An arginine, its charged side chain set among small polar and aliphatic neighbours, stands out on the β-sheet face of the target, an HPF/RaiA family ribosome-associated protein. The binder is a nanobody (VHH) modelled against this face and the adjoining loops and helix.

Target sequence: MQVLFKSRDREAVRLRSFARQRIRFVFRRMDWLISKATVSMSDINGPRGGLDKRCQVQVQTPDATPVVVTSIARDWRGALDLALARAARSIIRRQQARVATRRISQREPTWTTQPDAV

Starting nanobody: EVQLVESGGGLVQPGGSLTLSCAASGFHFSNYFMAWYRQAPGKKRELVAGIDQVDGTTYADSVKGRFTISRDNAKNSVYLQMNSLRAEDTAVYYCAAENGSIRRGRWERYWGQGTLVTVSS

Predicted complex (target, then binder):
Amino acid sequence: MQVLFKSRDREAVRLRSFARQRIRFVFRRMDWLISKATVSMSDINGPRGGLDKRCQVQVQTPDATPVVVTSIARDWRGALDLALARAARSIIRRQQARVATRRISQREPTWTTQPDAV
Amino acid sequence: EVQLVESGGGLVQPGGSLTLSCAASGFHFSNYFMAWYRQAPGKKRELVAGIDQVDGTTYADSVKGRFTISRDNAKNSVYLQMNSLRAEDTAVYYCAAENGSIRRGRWERYWGQGTLVTVSS
């Protein structure tokens, strides 16, 4: 799994090593499925003490559209962890739906040599 | 060309309700974080509510429990249901579409022209 971290924010850049470690930990049981994970961080410069730390996680798999999640929190670590948790959940749910679809397709016999599209 | 068109603003009494709508075009809507921001006179524009690409929501503390954001990817639209409105909710409300550009660390953000919400007795 290739891991990328991108930010133009001085404080967010200090979290590059932490973010890379968190990404590898969160996706460690899915590493075989994931080709690339990219984290982007930006401050939206909202009111003082407000929700202004923004984190986007993009997870690419070889045979599907990427999962993209954006989270906003009061601090960088909170934004990162929320985005990673939602991305991981989205991947798991997509994988479960694919398994269910295959089971339904295998259960329906074809009546000819030309199966119908589902 | 990217366009975000807000509607649904107006004058409402305290305790009243409004629904804001934002119709989007010119980009792949389902890939974008969609948000409502507001700006009162003399104040910074602030995040009110956001909805991410997997329907996860974020709300400012001042609006939690009163406002609900939703999106409809089939209609390329995002909505803000505003209930129990207060005088301090008076502002211009802006729709925004945001994506963290992965390749260069640059964030894309597009804005609507805004719709005025006035809460006054």
């Amino acid at each position: 799994m290739q891991v990328l971290f991108k930010s133009r924010d001085r404080e967010a850049v200090r979290l590059r090593s932490f973010a890379r470690q968190r990404i590898r930990f969160v996706f460690r049981r899915m590493d075989w499925l994931i080709s690339k994970a990219t984290v982007s961080m930006s401050d939206i410069n909202g009111p003082r003490g407000g929700l202004d730390k923004r984190c986007q996680v993009q997870v690419q798999t070889p045979d599907a559209t990427p999962v993209v999640v954006t989270s906003i929190a009061r601090d960088w670590r909170g934004a990162l962890d929320l985005a990673l948790a939602r991305a991981a959940r989205s991947i798991i749910r997509r994988q479960q739906a694919r398994v269910a679809t295959r089971r339904i397709s295998q259960r329906e016999p074809t009546w000819t040599t030309q199966p119908d599209a589902v | 060309e990217v366009q975000l068109v807000e509607s649904g603003g107006g004058l409402v009494q305290p305790g009243g309700s409004l629904t804001l709508s934002c119709a989007a075009s010119g980009f792949h809507f389902s890939n974008y974080f969609m948000a409502w921001y507001r700006q009162a006179p003399g104040k910074k524009r602030e995040l009110v509510a956001g909805i991410d690409q997997v329907d996860g929501t974020t709300y400012a503390d001042s609006v939690k429990g009163r406002f609900t954001i939703s999106r409809d990817n089939a209609k390329n639209s995002v909505y803000l249901q505003m209930n129990s409105l207060r005088a301090e909710d008076t502002a211009v409300y802006y729709c925004a579409a945001e994506n963290g550009s992965i390749r260069r660390g640059r964030w894309e953000r597009y804005w609507g022209q805004g719709t005025l919400v006035t809460v006054s007795s």

Residues are numbered sequentially along each chain, not by an antibody scheme, and the arginine is target Arg54. All structures and binding effects here are computed estimates that experiments have yet to confirm.

In the starting model, the binder's CDR3 loop lies over target Ser40, Arg54 and Gln56, while CDR1 and CDR2 meet the strand running from Val68 to Ile72. Each step modifies the current lead, the best design up to that point, and is compared with it.

## Step 1: Phe33

In CDR1 of the binder, leucine in place of Phe33 is predicted to weaken binding greatly. The phenyl ring rests against target Thr70 and Ile72, whereas the leucine variant cannot be placed reliably on the target. Leucine is also hydrophobic, so the ring's size or flat shape probably matters. Phe33 stays.

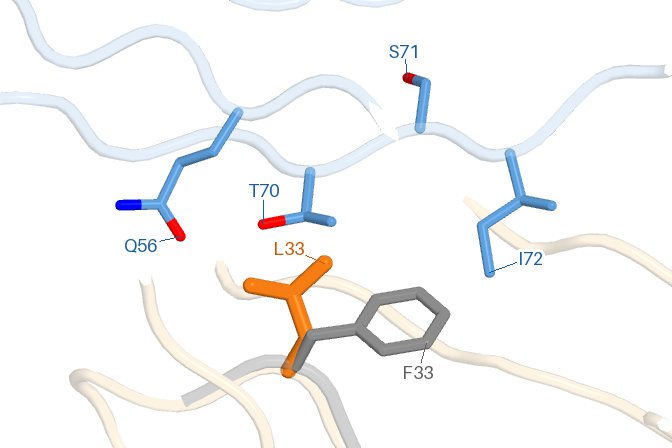
Leucine (new side chain, orange) in place of binder Phe33 (old side chain, gray), overlaid on the earlier pose, with target Gln56, Thr70 and Ile72 in blue. These views use one predicted model apiece and draw its polar contacts as dashes; some don't hold up in repeat predictions, and the text doesn't count them.

## Step 2: Arg109

In this binder, aspartate in place of Arg109 sharply reduces predicted binding. This CDR3 arginine sits close to the like charge of target Arg54, so an acid would seem a natural fit. The variant nevertheless has no dependable pose, which the original contacts do not explain. The starting design remains the current lead.

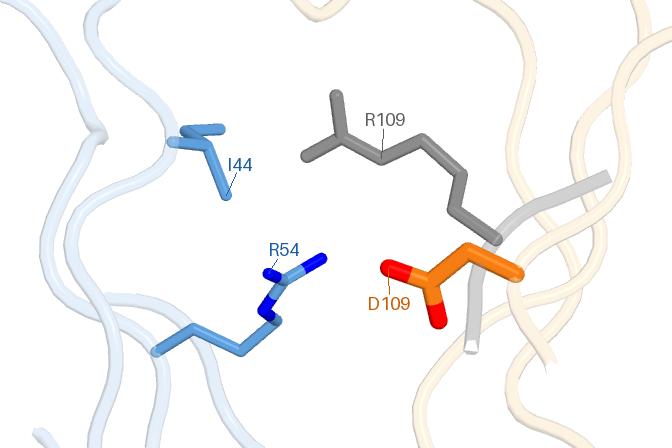
Aspartate in place of binder Arg109, overlaid on the earlier pose beside target Ile44 and Arg54.

## Step 3: Gln53

With phenylalanine in place of Gln53, the target is expected to be bound far less well than by the current lead. This CDR2 glutamine lies against target Val68 and hydrogen-bonds to both the backbone and side chain of Thr70. A phenyl ring cannot supply such bonds, a plausible cause of the loss, although the variant's placement is uncertain. Gln53 is kept.

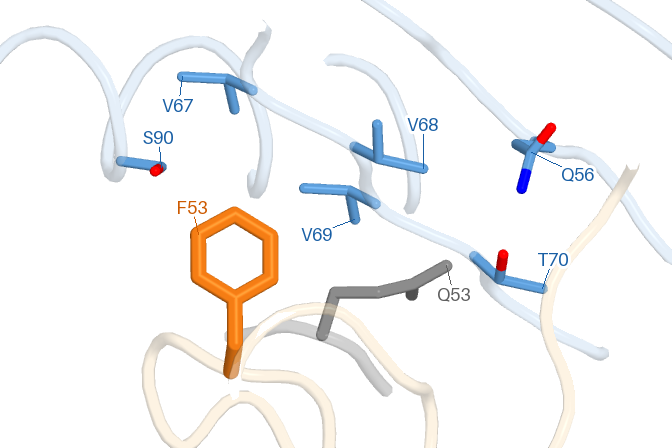
Phenylalanine in place of binder Gln53, with target Val68, Val69 and Thr70.

## Step 4: Gln53 and Ile102

Across CDR2 and CDR3, leucine in place of Gln53 and tryptophan in place of Ile102 greatly weaken modelled binding. Leucine lacks the amide that bonds to target Thr70. Tryptophan adds bulk where isoleucine fits against target Thr38 and Gln58 and makes a backbone hydrogen bond to Lys6. No trustworthy complex emerges, and the two effects cannot be separated. Neither substitution is retained.

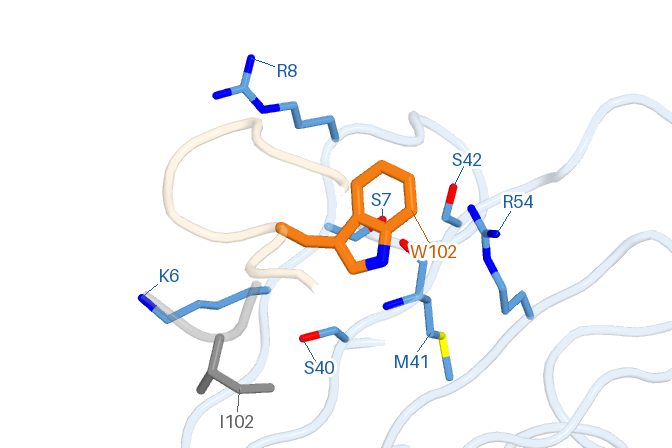
Tryptophan in place of binder Ile102, overlaid on the earlier pose near target Lys6, Arg8 and Ser40.

## Step 5: Gln53

Methionine in place of Gln53 strongly reduces this binder's computed binding and is set aside. Methionine resembles glutamine in length and flexibility, yet the variant finds no well-defined position. This suggests that the amide's hydrogen bonding to target Thr70 matters beyond simply filling the space beside Val68.

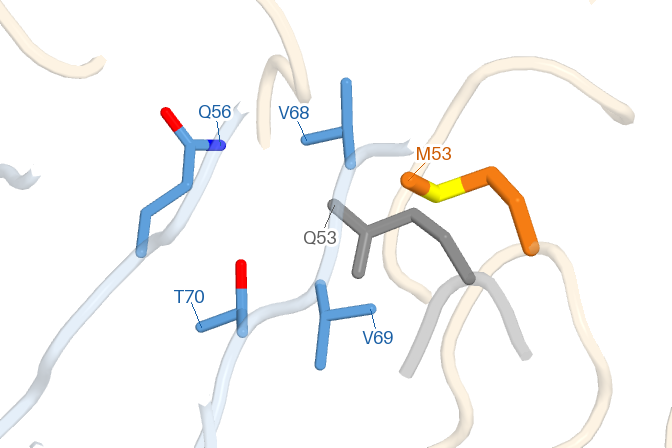
Methionine in place of binder Gln53, with target Gln56, Val68, Val69 and Thr70.

## Step 6: Asp52 and Arg106

With alanine in place of Asp52 and tyrosine in place of Arg106, predicted binding falls far below that of the current lead. Asp52 in CDR2 touches target Val69 and forms a salt bridge with Arg86 on the helix, while Arg106 in CDR3 sits near the like-charged target Arg8. Losing the bridge may outweigh any relief of repulsion, but the variant's pose is unreliable and neither change is tested alone. Both are dropped.

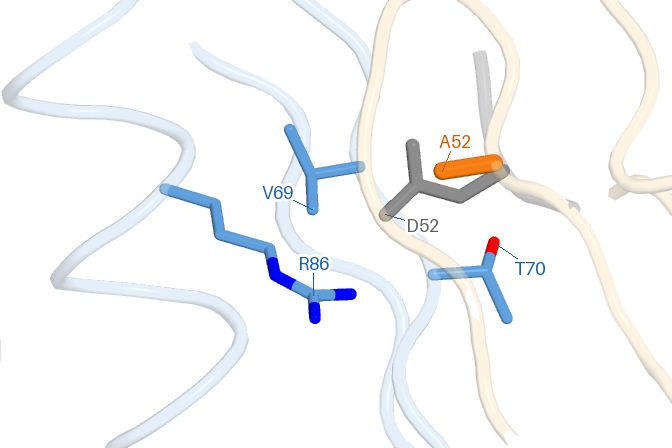
Alanine in place of binder Asp52, overlaid on the earlier pose with target Val69, Thr70 and Arg86.

## Step 7: Phe33

In CDR1, isoleucine in place of Phe33 is predicted to weaken binding severely. As with leucine, the variant has no credible docked arrangement. Neither branched aliphatic side chain appears able to replace the broad aromatic face over target Thr70 and Ile72, and phenylalanine remains.

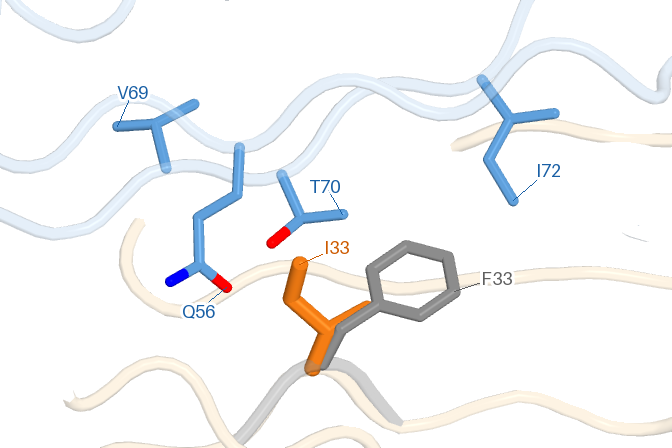
Isoleucine in place of binder Phe33, overlaid on the earlier pose with target Val69, Thr70 and Ile72.

## Step 8: Glu98

In this binder, valine in place of Glu98 reduces predicted binding. The CDR3 glutamate forms a salt bridge with target Arg54, which a short, uncharged valine cannot maintain. That is the likely cost, though the variant's own contacts are unresolved. The current lead is unchanged.

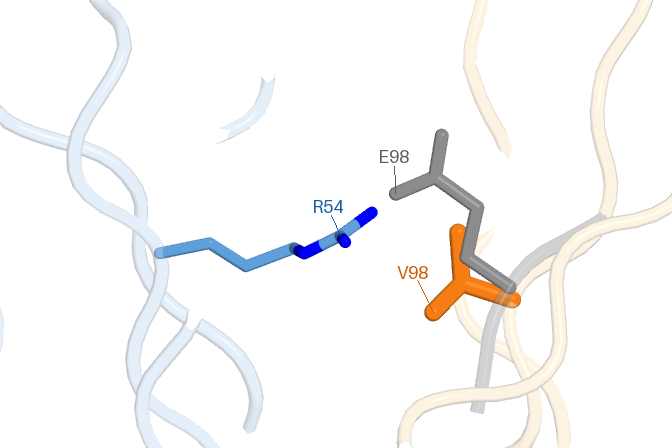
Valine in place of binder Glu98, overlaid on the earlier pose beside target Arg54.

## Step 9: Asn99

With leucine in place of Asn99, the target is expected to be bound better than by the current lead. The CDR3 asparagine hydrogen-bonds to target Gln56, whereas leucine only grazes that residue. The contacts do not account for the gain, but this hydrogen bond is evidently dispensable in the model. The Leu99 variant becomes the current lead.

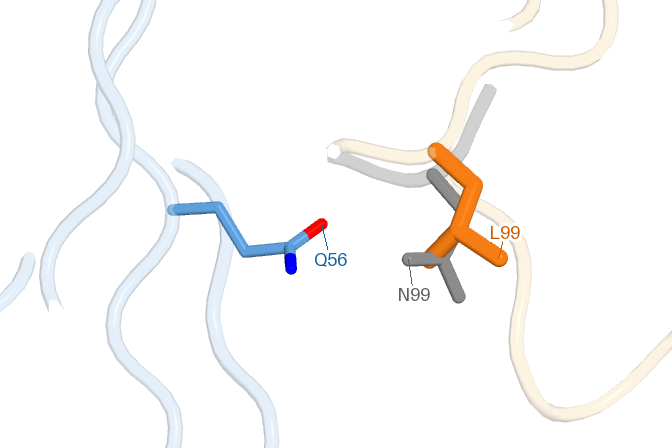
Leucine in place of binder Asn99, with target Gln56.

## Step 10: Phe33 and Thr57

Across CDR1 and CDR2, asparagine in place of both Phe33 and Thr57 greatly weakens computed binding. A small polar group replaces the ring over target Thr70 and Ile72. Thr57 bonds to target Arg86 through its backbone, which asparagine could in principle also do, but the variant cannot be positioned with confidence. The earlier results make position 33 the likelier cause without excluding position 57. Neither change is kept.

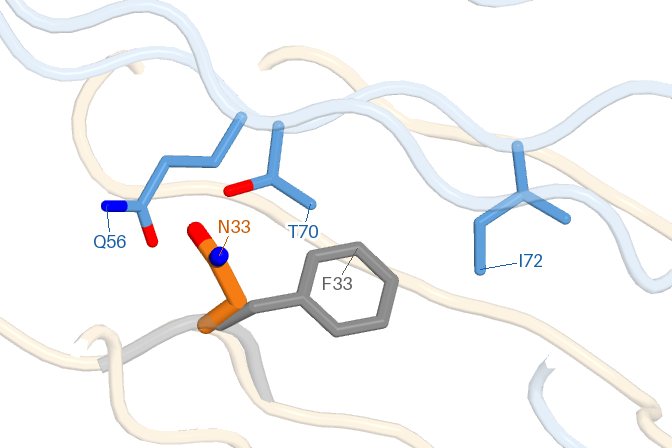
Asparagine in place of binder Phe33, overlaid on the earlier pose with target Gln56, Thr70 and Ile72.

## Step 11: Gly100 and Arg109

In this binder, tyrosine in place of Gly100 together with aspartate in place of Arg109 greatly boosts predicted binding. Tyrosine preserves glycine's backbone hydrogen bond to target Gln56 and adds packing against Lys6 and Ser40. Aspartate gives up arginine's contact with target Ile44 but turns the like-charge pairing with Arg54 into a salt bridge.

Elsewhere, binder Trp107 gains a hydrogen bond to target Ser42, and binder Thr58 and Ile102 settle against target Leu51 and Thr38, respectively. Binder Arg106 no longer crowds target Arg8, and binder Asp52 loses contact with target Thr70.

Aspartate alone fares poorly in step 2, so its effect seems to depend on Tyr100, Leu99 or both. The gain belongs to the two CDR3 substitutions jointly, and both enter the current lead.

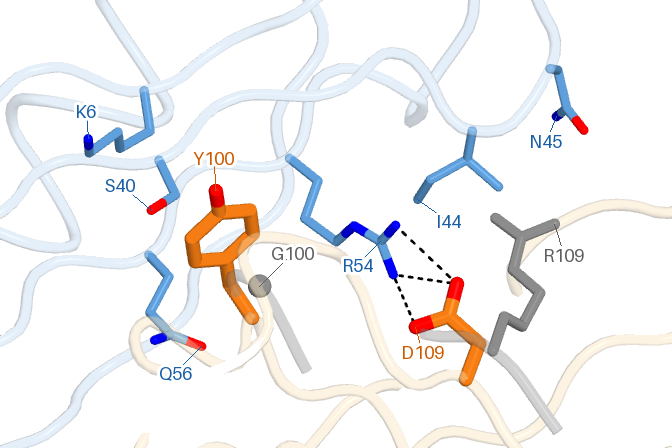
Tyrosine in place of binder Gly100 and aspartate in place of Arg109, with target Lys6, Ser40, Ile44, Arg54 and Gln56.

## Step 12: Tyr100 and Gly105

With aspartate in place of Tyr100 and methionine in place of Gly105, modelled binding is far poorer than that of the current lead. Aspartate removes the ring lying against target Lys6 and Ser40. Gly105 hardly reaches target Arg8, but a side chain there could restrict the shape of CDR3. Either change might explain why no convincing pose results, and both are discarded.

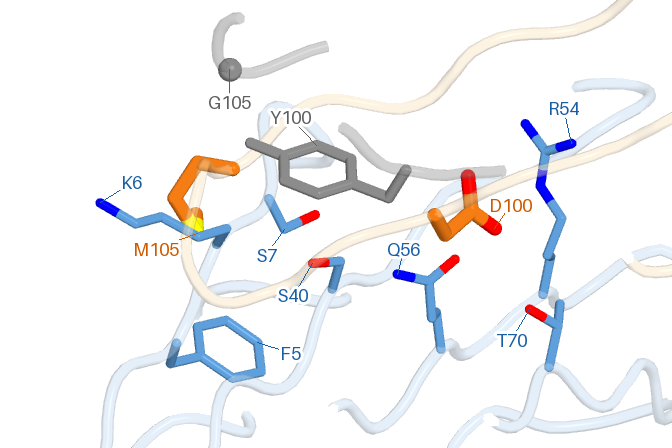
Aspartate in place of binder Tyr100 and methionine in place of Gly105, overlaid on the earlier pose with target Lys6, Ser40 and Gln56.

## Step 13: Tyr59

At the end of the binder's CDR2, asparagine in place of Tyr59 is predicted to strengthen binding. Both side chains make only glancing contact with target Leu51, and neighbouring binder Thr58 loses its packing against that residue. These contacts offer no clear reason for the improvement. Asn59 joins the current lead.

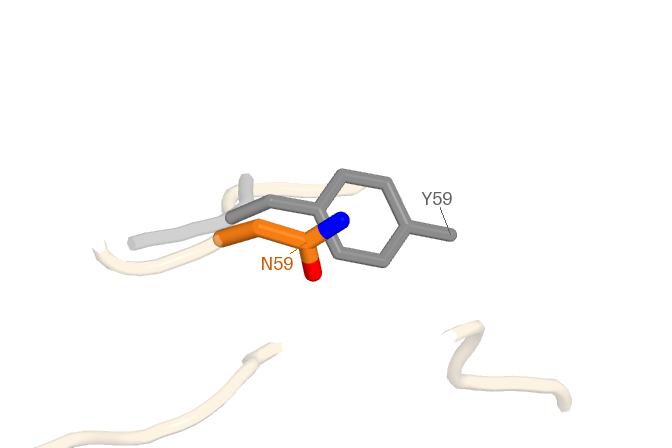
Asparagine in place of binder Tyr59, with no target residue near enough to be drawn.

## Step 14: Val54

Asparagine in place of Val54 sharply reduces this binder's predicted binding. The CDR2 valine packs against target Val69, while asparagine merely brushes Val67, Val68, Val69 and Ser90. Binder framework residue Glu46 also loses contact with target Pro47. A polar amide probably suits this valine-rich patch poorly, since it gives up water without gaining a hydrogen-bond partner. Val54 stays.

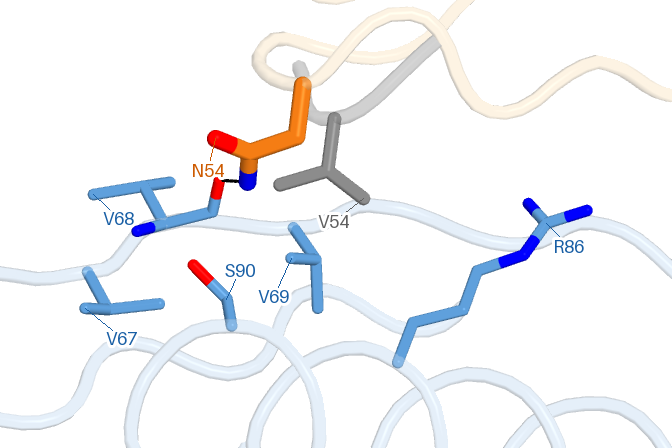
Asparagine in place of binder Val54, with target Val67, Val68, Val69 and Ser90.

## Step 15: Glu98 and Leu99

With tryptophan in place of Glu98 and asparagine in place of Leu99, the target is expected to be bound far less well than by the current lead. The first change removes the salt bridge to target Arg54, and the second replaces a leucine that lightly touches target Gln56 and Val68. The resulting geometry is uncertain. Steps 8 and 9 suggest that both could contribute, and neither is adopted.

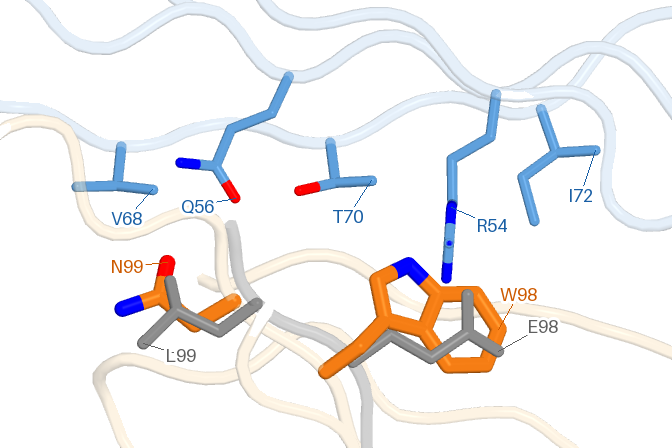
Tryptophan in place of binder Glu98 and asparagine in place of Leu99, overlaid on the earlier pose with target Arg54, Gln56 and Val68.

## Step 16: Trp107

In CDR3, phenylalanine in place of Trp107 greatly weakens computed binding. The indole spans target Ser40, Met41, Ser42, Arg54 and Gln56 and hydrogen-bonds to Ser42. Phenylalanine keeps much of this packing but loses Met41 and the hydrogen bond. Binder Tyr37 and Glu46 also part from target Ile44 and Pro47. Aromatic character alone appears insufficient, and tryptophan is retained.

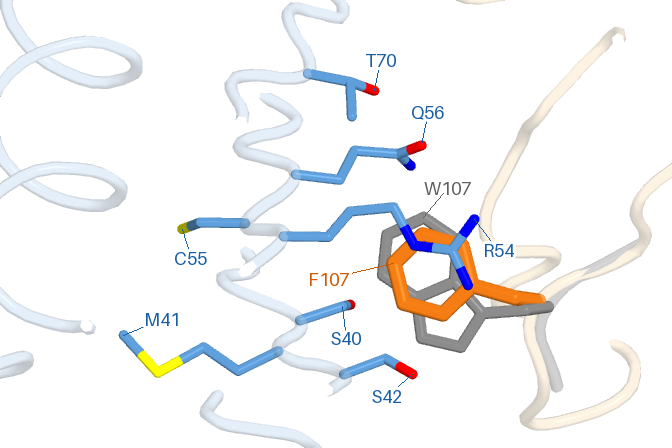
Phenylalanine in place of binder Trp107, with target Ser40, Met41, Ser42, Arg54 and Gln56.

## Step 17: Trp107

In this binder, leucine in place of Trp107 strongly reduces predicted binding and is not kept. Of the indole's broad footprint, only contact with target Arg54 survives, and binder Asp109 loses its salt bridge to that arginine. Tryptophan may therefore both cover the sheet and help hold the nearby charge pair in position.

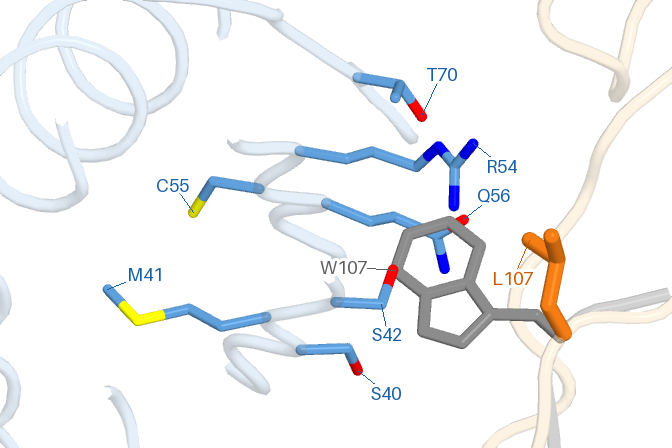
Leucine in place of binder Trp107, with target Ser40, Ser42, Arg54 and Gln56.

## Step 18: Ile102

With histidine in place of Ile102, the target is predicted to be bound about as well as by the current lead. Either CDR3 side chain rests against target Thr38 and Gln58, suggesting that these polar neighbours accept an imidazole as readily as an aliphatic group. With no clear gain, Ile102 remains.

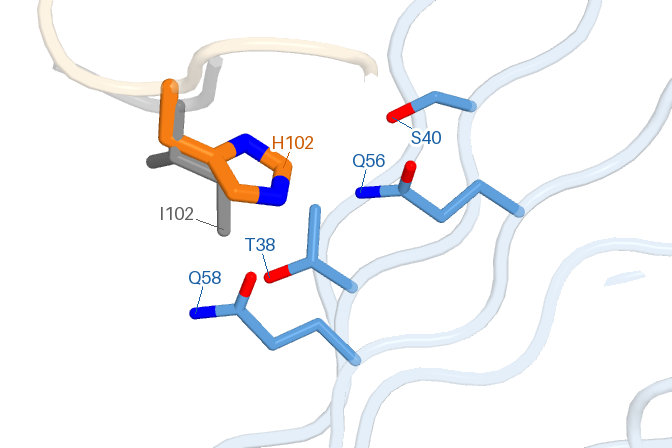
Histidine in place of binder Ile102, with target Thr38, Ser40, Gln56 and Gln58.

## The final design and what the target favors

The best design overall is the variant from step 13, carrying Asn59, Leu99, Tyr100 and Asp109. Its predicted binding is far better than that of the starting nanobody, and its interface is modelled with confidence.

Final nanobody: EVQLVESGGGLVQPGGSLTLSCAASGFHFSNYFMAWYRQAPGKKRELVAGIDQVDGTTNADSVKGRFTISRDNAKNSVYLQMNSLRAEDTAVYYCAAELYSIRRGRWEDYWGQGTLVTVSS

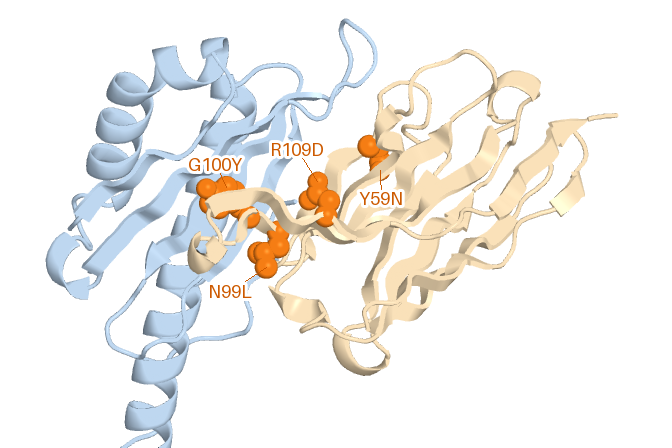
The whole final complex, with the target in pale blue, the binder in pale orange and the side chains that differ from the start as orange spheres.

Around target Arg54, the predictions favor a CDR3 that combines acids with large aromatic rings. Binder Glu98 and Asp109 pair with the arginine, Trp107 covers the sheet and bonds to target Ser42, and Tyr100 lies against target Lys6, Ser40 and Gln56. Asp109 is supported only in the company of Tyr100 and Leu99. Leucine is preferred to asparagine at binder position 99 and asparagine to tyrosine at 59, for reasons the contacts leave open, while 102 accepts isoleucine or histidine.

Along the target strand from Val68 to Ile72, the predictions favor an aromatic ring at binder position 33, a hydrogen-bonding glutamine at 53 and a small hydrophobic side chain at 54. An acid at 52, facing target Arg86, is probably also worth keeping. The changes to avoid are aliphatic replacements for Phe33, nonpolar replacements for Gln53 or Glu98, a polar amide at 54 and a smaller side chain in place of Trp107.